A phenylalanine, with its large oily ring, sits on a helix of the target, a DUF3297 family protein from Oceanospirillaceae. The site around it also takes in strands rich in leucine, isoleucine and glutamate, and loops carrying prolines and arginines. The binder is a nanobody of 117 residues. Every structure and binding effect described here is computed, and none is measured.

The target, possibly one domain of the protein: MSDSKPELPNHLSINPRSPHYVEACFEFDIGIRFKGKERTDVEEYNISEGWVKVASPTAKDRFGRPLLMKLKGEVEAFYK

The starting nanobody: QVQLQESGGGLVQPGGSLRLSCAASGSTFNIYNEGWYRQAPGKQRELVAAITYDGEEYYADSVKGRFTISRDNAKNTVYLQMNSLKPEDTAVYYCTARASSFRRNYWGQGTQVTVSS

In silico complex, binder last:
Amino acid sequence: MSDSKPELPNHLSINPRSPHYVEACFEFDIGIRFKGKERTDVEEYNISEGWVKVASPTAKDRFGRPLLMKLKGEVEAFYK
Amino acid sequence: QVQLQESGGGLVQPGGSLRLSCAASGSTFNIYNEGWYRQAPGKQRELVAAITYDGEEYYADSVKGRFTISRDNAKNTVYLQMNSLKPEDTAVYYCTARASSFRRNYWGQGTQVTVSS
Repeated sequence: MSDSKPELPNHLSINPRSPHYVEACFEFDIGIRFKGKERTDVEEYNISEGWVKVASPTAKDRFGRPLLMKLKGEVEAFYK
Repeated sequence: QVQLQESGGGLVQPGGSLRLSCAASGSTFNIYNEGWYRQAPGKQRELVAAITYDGEEYYADSVKGRFTISRDNAKNTVYLQMNSLKPEDTAVYYCTARASSFRRNYWGQGTQVTVSS
């Protein structure tokens, strides 16, 4: 009974420092669909607020870290 | 797939040092996050240290100032330098990696660290 996949939360981050990081979810592969299309570059999502954060492949902040870009739109999260 | 192999554990006296290594093999081109967890008998597994793909480092409060995580991308290897070891650091240490953003974590088999006089 306790061995089933956890429900994917409304808000989830891949960053272990984030309060929205849930380790148990990452025992399984997770897919994210944004505006109906699967994306593989999402680092954080919120379903009810309707956004994802993605790392820019080329843009960096002043510390050399990839900029995170918040994109507004419909979000679906699912186990693969 | 990614395979992870830990090494460097062992028995050490309080105040001593160990360096753990985690060698990654397989499809390692897109490693996004790597970390070290530990689990002592009868306790929950806890995050010890982590390093993101952009180099940001995280440490549990219990190890700050004593442990250092680092990565050698040429060798696909992550290190945990553990200094000033205490008996409460005794645990099995596991390395982890995630090969893409929301893919599952890969886990090593673990390496025992025992700190005892």

Numbering is sequential along each chain, with no antibody scheme. Changes are always to the binder, and each design is compared with the incumbent, the best so far. The first incumbent is the starting nanobody, which the prediction cannot place reliably on the target.

We begin with D54W in CDR2 and F102V in CDR3, where the old residues have no known contacts. The binder carrying D54W+F102V is predicted to underperform the incumbent. It has no reliable placement either, so contacts offer no explanation.

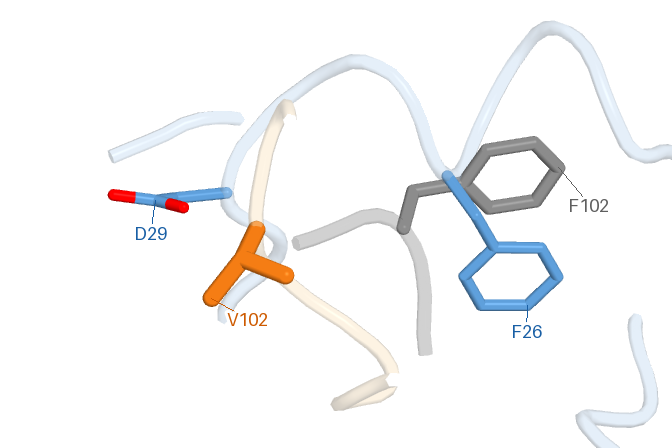
F102V near target F26 and D29, with the old binder laid onto the new pose; old side chains are gray, new ones orange and target residues blue. Here and below, any dashes link polar atoms that lie close in one sampled model; a bond that most other predictions lack is treated as absent in the text.

Y53L+Y58A replaces two CDR2 tyrosines, likewise without known partners. The predicted effect on binding is negative. The binder stays unplaced, and we cannot tell which lost ring matters.

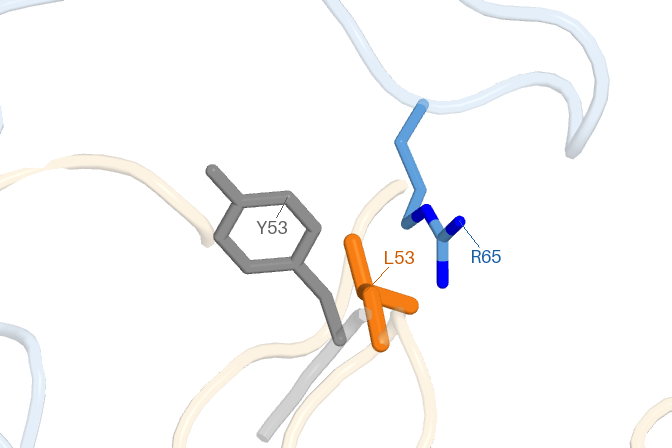
Y53L near target R65, with the old binder laid onto the new pose.

F102W+R104I enlarges a ring and removes a charge in the unplaced CDR3. This variant is expected to bind less strongly. No dependable binding mode appears to suggest why.

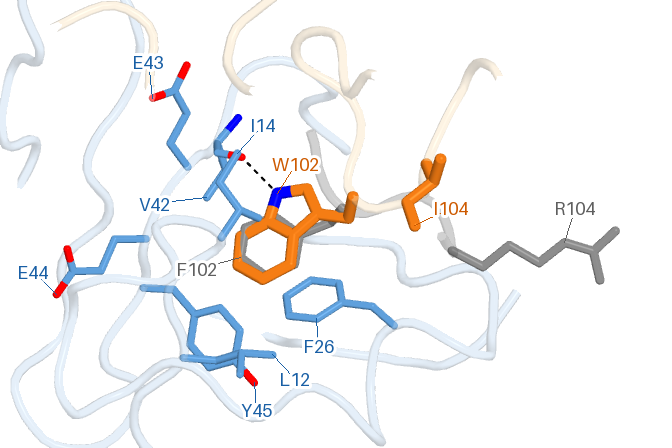
F102W+R104I with target L12, I14, F26 and V42 through Y45.

N33V+Y53N makes a CDR1 position nonpolar and shrinks a CDR2 position, neither with established contacts. In the model, the pair disfavors binding. The complex remains too uncertain to interpret.

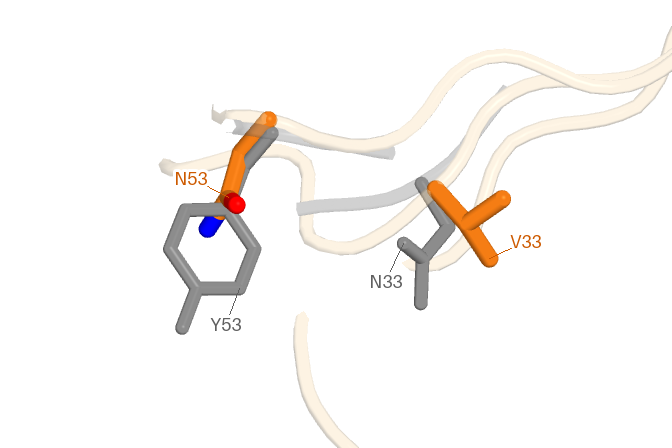
N33V+Y53N, with the old binder laid onto the new pose and no target residue close enough to draw.

T28I+E57Y+N105T alters one residue in each CDR of the unplaced starting binder. This design is predicted to outperform the incumbent, and replaces it. A defined complex emerges, with the backbone of binder T105 hydrogen-bonded to that of target F26, the helical phenylalanine. Binder I28 and Y57 make no lasting contact, but this design alone cannot apportion the credit.

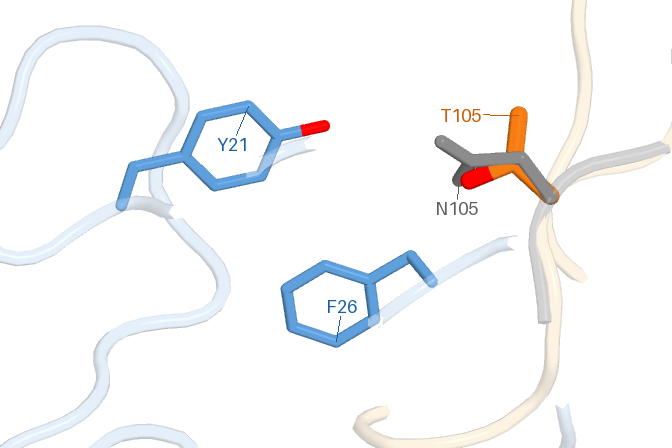
N105T with target Y21 and F26.

N33E adds a negative charge in CDR1, where the asparagine has no consistent contact. The computed effect on binding is strongly positive, and the change is carried forward. Binder E33 rests against target P16 and forms a salt bridge with R17, so added reach and complementary charge are the likely reasons. Elsewhere, binder Y32 gains contact with target N15, and binder R104 with E27. Binder Y32 and Y53 give up hydrogen bonds to target E43, as does binder S101 to the T40 backbone.

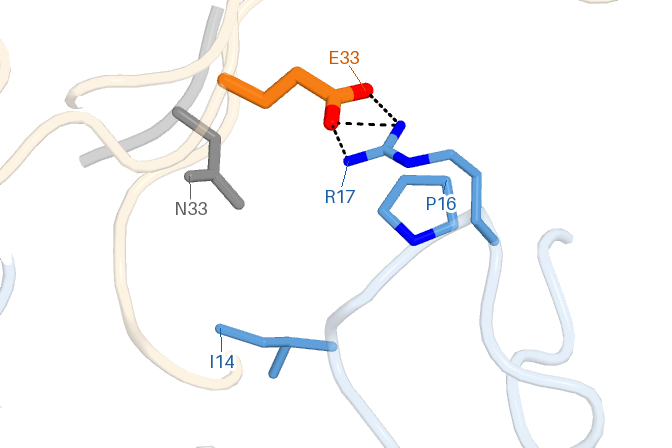
N33E with target I14, P16 and R17.

F102Y adds a hydroxyl to a well-surrounded CDR3 ring. Binder F102 nestles among target L12, I14, F26, I30, I32 and V42 through Y45, and pairs its backbone with that of I30. The variant is expected to bind far less strongly. It can no longer be placed reliably, perhaps because this largely hydrophobic pocket has neither room nor a partner for the hydroxyl.

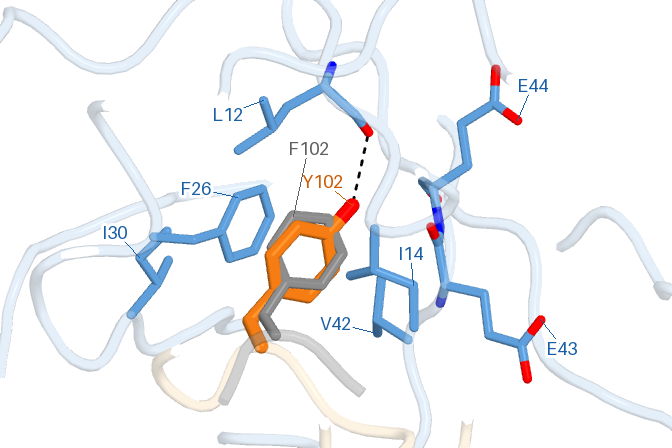
F102Y with target L12, I14, F26, I30 and V42 through E44.

S100G removes a CDR3 side chain that only grazes target I14 and E43. Its predicted influence on binding is neutral, and the incumbent stays. Glycine just brushes target I14 and T40 through V42, suggesting that the serine side chain contributes little.

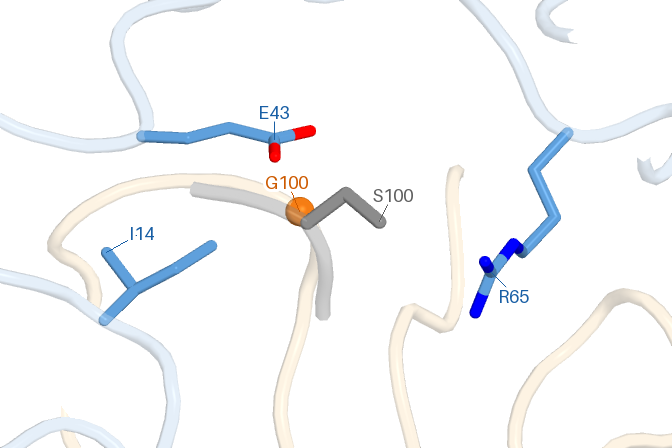
S100G with target I14, E43 and R65.

T105N restores the original asparagine where threonine shares a backbone hydrogen bond with target F26. The binder carrying it is predicted to underperform the incumbent. Asparagine keeps that bond and adds one to target Y21, while binder F102 gains contact with S13. However, binder Y32 loses its packing against target I14 and N15, and binder R98 against F26. Threonine may hold the loops in a better arrangement: a new hydrogen bond need not repay losses elsewhere.

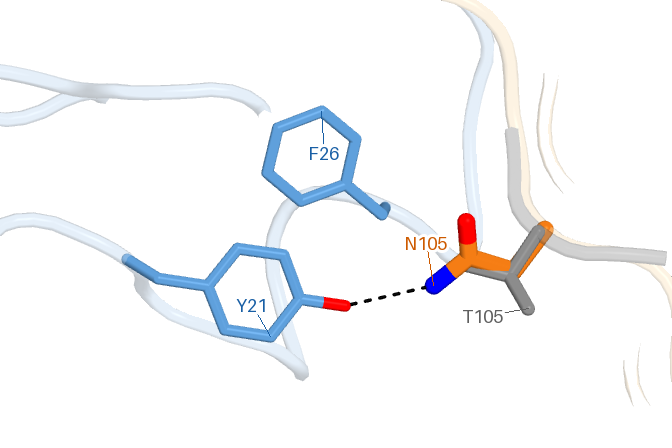
T105N with target Y21 and F26.

S100P+F102V stiffens CDR3 at the lightly touching serine and shrinks the residue that fills the pocket. The modelled effect on binding is strongly negative. No reliable placement survives. Valine may leave the pocket underfilled, proline may distort the loop, or both.

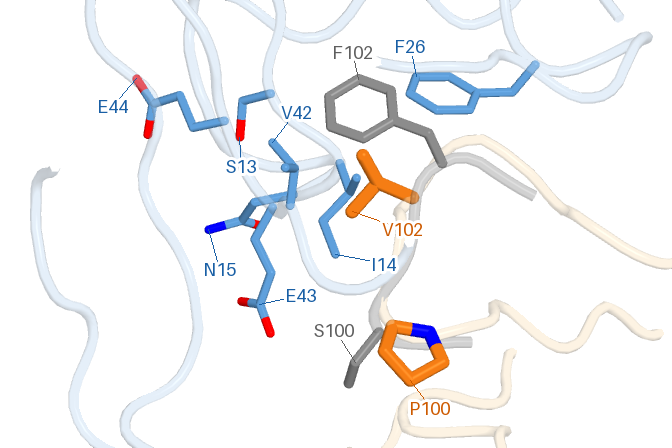
S100P+F102V laid onto the incumbent's pose, with target S13 through N15, F26 and V42 through E44.

E33V+D54Y removes two acids: binder E33, which contacts target P16 and R17, and binder D54, which lies against target F63. This variant is expected to bind about as strongly, so the incumbent stays. Valine keeps the P16 contact without the salt bridge, and tyrosine settles against target R65 and P66. Binder R104 also loses its salt bridge to target D29. New packing may offset the lost charge pairs, or those pairs may matter less than they appear to.

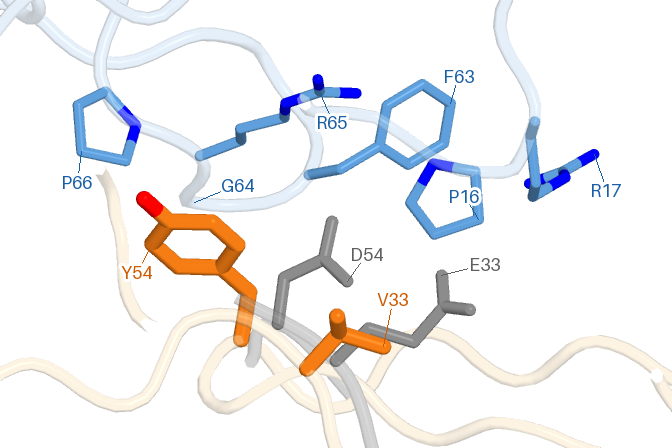
E33V+D54Y with target P16, R17 and F63 through P66.

R104L replaces a CDR3 arginine that lies along target E27, F28 and D29, with both a backbone hydrogen bond and a salt bridge to D29. In the model, it strongly disfavors binding. The binder loses its defined position. This acidic stretch plausibly suits a long, positive side chain, though the previous design suggests that the salt bridge is not the whole story.

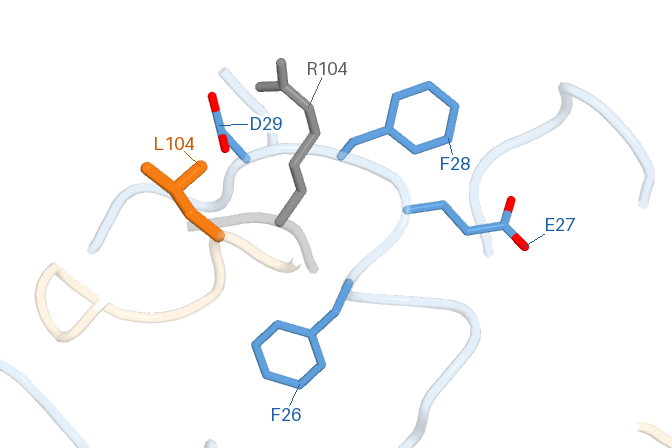
R104L laid onto the incumbent's pose, with target F26 through D29.

Y57E+F102M restores glutamate at a CDR2 position with no stable contact and swaps the pocket's phenylalanine for methionine. The binder carrying both is predicted to outperform the incumbent by a wide margin, and takes its place. Binder E57 still has no regular partner. M102 keeps the pocket contacts except target E43, retains the backbone bond to I30 and adds one to V42. A flexible hydrophobic chain may let the loop seat better than a rigid ring does, although neither change is tested alone.

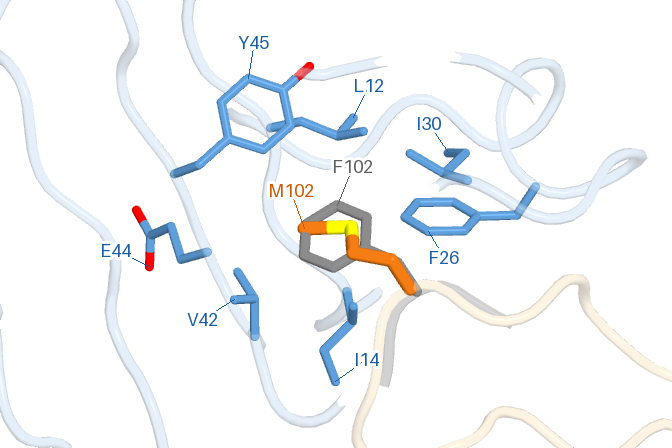
F102M with target L12, I14, F26, I30, V42, E44 and Y45.

Y53R+Y58F+S101R involves both CDR2 and CDR3. Binder Y53 lies against target R65 and P66, Y58 against R17, and S101 skims I14, T40 and V42. The computed effect on binding is strongly negative. Binder R53 makes no steady contact, F58 keeps R17, and R101 reaches target T40 and D41. Trading a ring for a positive charge beside target R65 is one plausible cause, but the three changes are not separated.

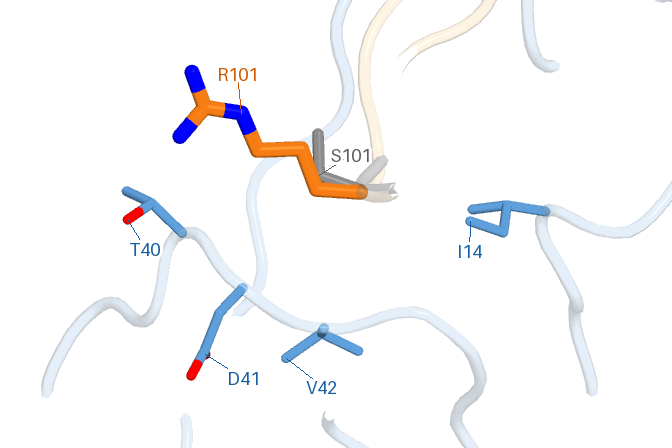
S101R with target I14 and T40 through V42.

Y32F+A99E changes a CDR1 tyrosine that covers target I14, N15 and P16 and hydrogen-bonds to N15, plus a CDR3 alanine that grazes I14. The variant is expected to bind less strongly. Binder F32 loses the hydrogen bond and the P16 contact, while E99 still only skims I14. The missing hydroxyl may be responsible, as may a charge without a partner.

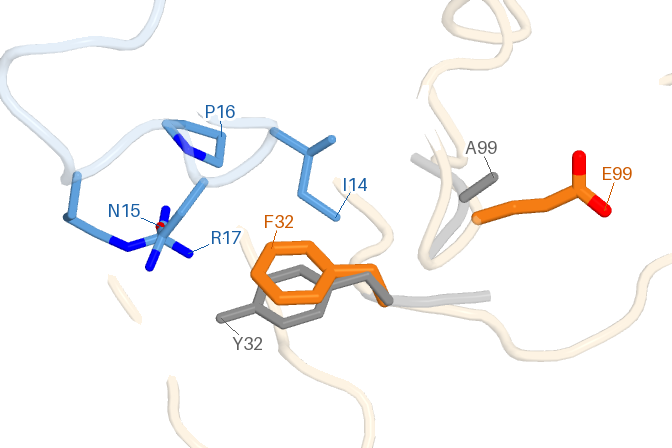
Y32F+A99E with target I14 through R17.

E33G deletes the side chain that meets target P16 and R17. It is predicted to disfavor binding strongly. Glycine holds neither contact, and may also loosen CDR1. Valine, which keeps P16, was tolerated alongside D54Y, so covering that proline may matter as well as charge.

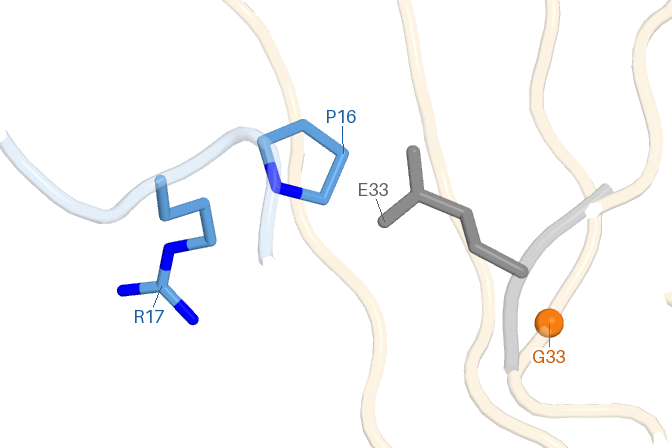
E33G with target P16 and R17.

S101P+T105N changes the serine that skims target I14, T40 and V42 and the threonine backbone-bonded to F26. This binder is predicted to fall far short of the incumbent. Binder P101 presses against target I14, D41 and E43, and N105 again bonds to Y21 and F26, but the whole binder shifts. Binder Y32 trades target N15 for E43, and binder E33 loses its R17 salt bridge. New contacts from binder E56 to target R65 and binder R103 to D29 apparently do not compensate. Proline may add to the cost already seen for T105N.

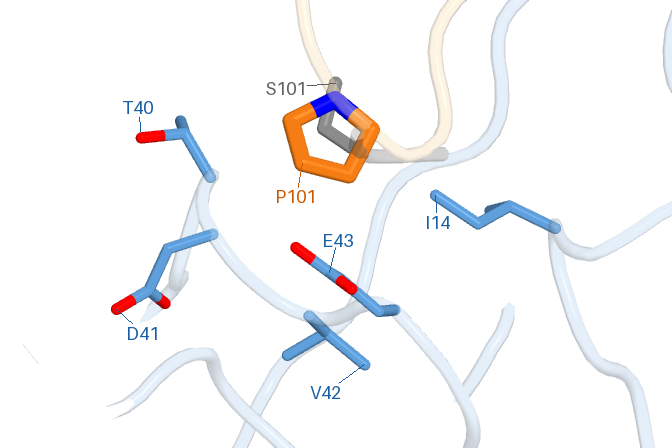
S101P with target I14 and T40 through E43.

Y32L+Y58F+S100D alters the tyrosine on target I14 through P16, the tyrosine against R17, and the serine that brushes I14 and D41 through E43. The modelled effect on binding is strongly negative. The complex becomes uncertain. Leucine cannot supply the side-chain hydrogen bond to N15, and aspartate may be repelled by target D41 and E43, but no single cause is isolated.

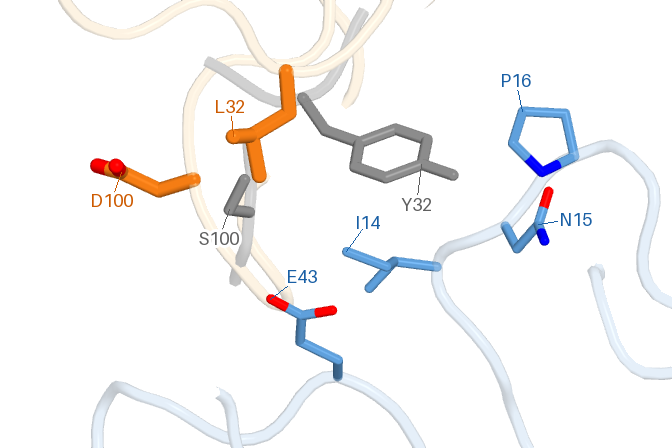
Y32L+S100D with target I14, N15, P16 and E43.

Y53I+R98L+S100V puts aliphatic side chains at three positions. Binder Y53 contacts target R65 and P66, R98 leans on F26 and hydrogen-bonds to the I14 backbone, and S100 touches only lightly. The variant is expected to bind far less strongly. It has no reliable placement, so the lost ring and lost hydrogen bond are only suspects.

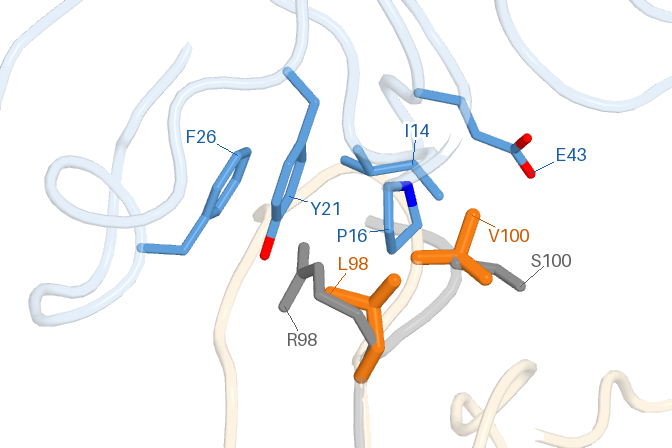
R98L+S100V laid onto the incumbent's pose, with target I14, P16, Y21, F26 and E43.

The best design overall is T28I+N33E+F102M+N105T, with position 57 back at its original glutamate. It has a confidently modelled interface and is predicted to bind far better than the starting nanobody.

Its sequence: QVQLQESGGGLVQPGGSLRLSCAASGSIFNIYEEGWYRQAPGKQRELVAAITYDGEEYYADSVKGRFTISRDNAKNTVYLQMNSLKPEDTAVYYCTARASSMRRTYWGQGTQVTVSS

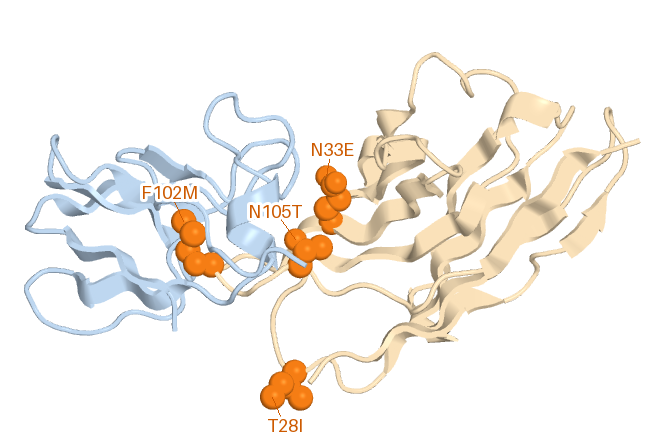
The final complex, with the target pale blue, the binder pale orange and side chains that differ from the start as orange spheres.

The predictions favor a CDR3 that sets an unbranched hydrophobic side chain, M102, into the pocket lined by target L12, I14, F26, I30, I32 and V42, with backbone bonds to I30 and V42. Beside it, they favor arginine at binder 104 for target D29, and threonine over asparagine at 105. In CDR1, they favor tyrosine at 32 for target N15, and glutamate at 33 to cover P16 and pair with R17.

The best model also has supporting contacts that are never tested singly. Binder R98 meets target I14 and F26, Y58 meets R17, and Y53 lies on R65 and P66. Binder D54 and E56 form salt bridges with target R65, as does framework R45 with target E23.

The predictions argue against tyrosine at binder 102, leucine at 104 and glycine at 33. Less directly, they discourage valine or tryptophan at 102, proline at 100 or 101, and replacing the tyrosines at 32 and 53.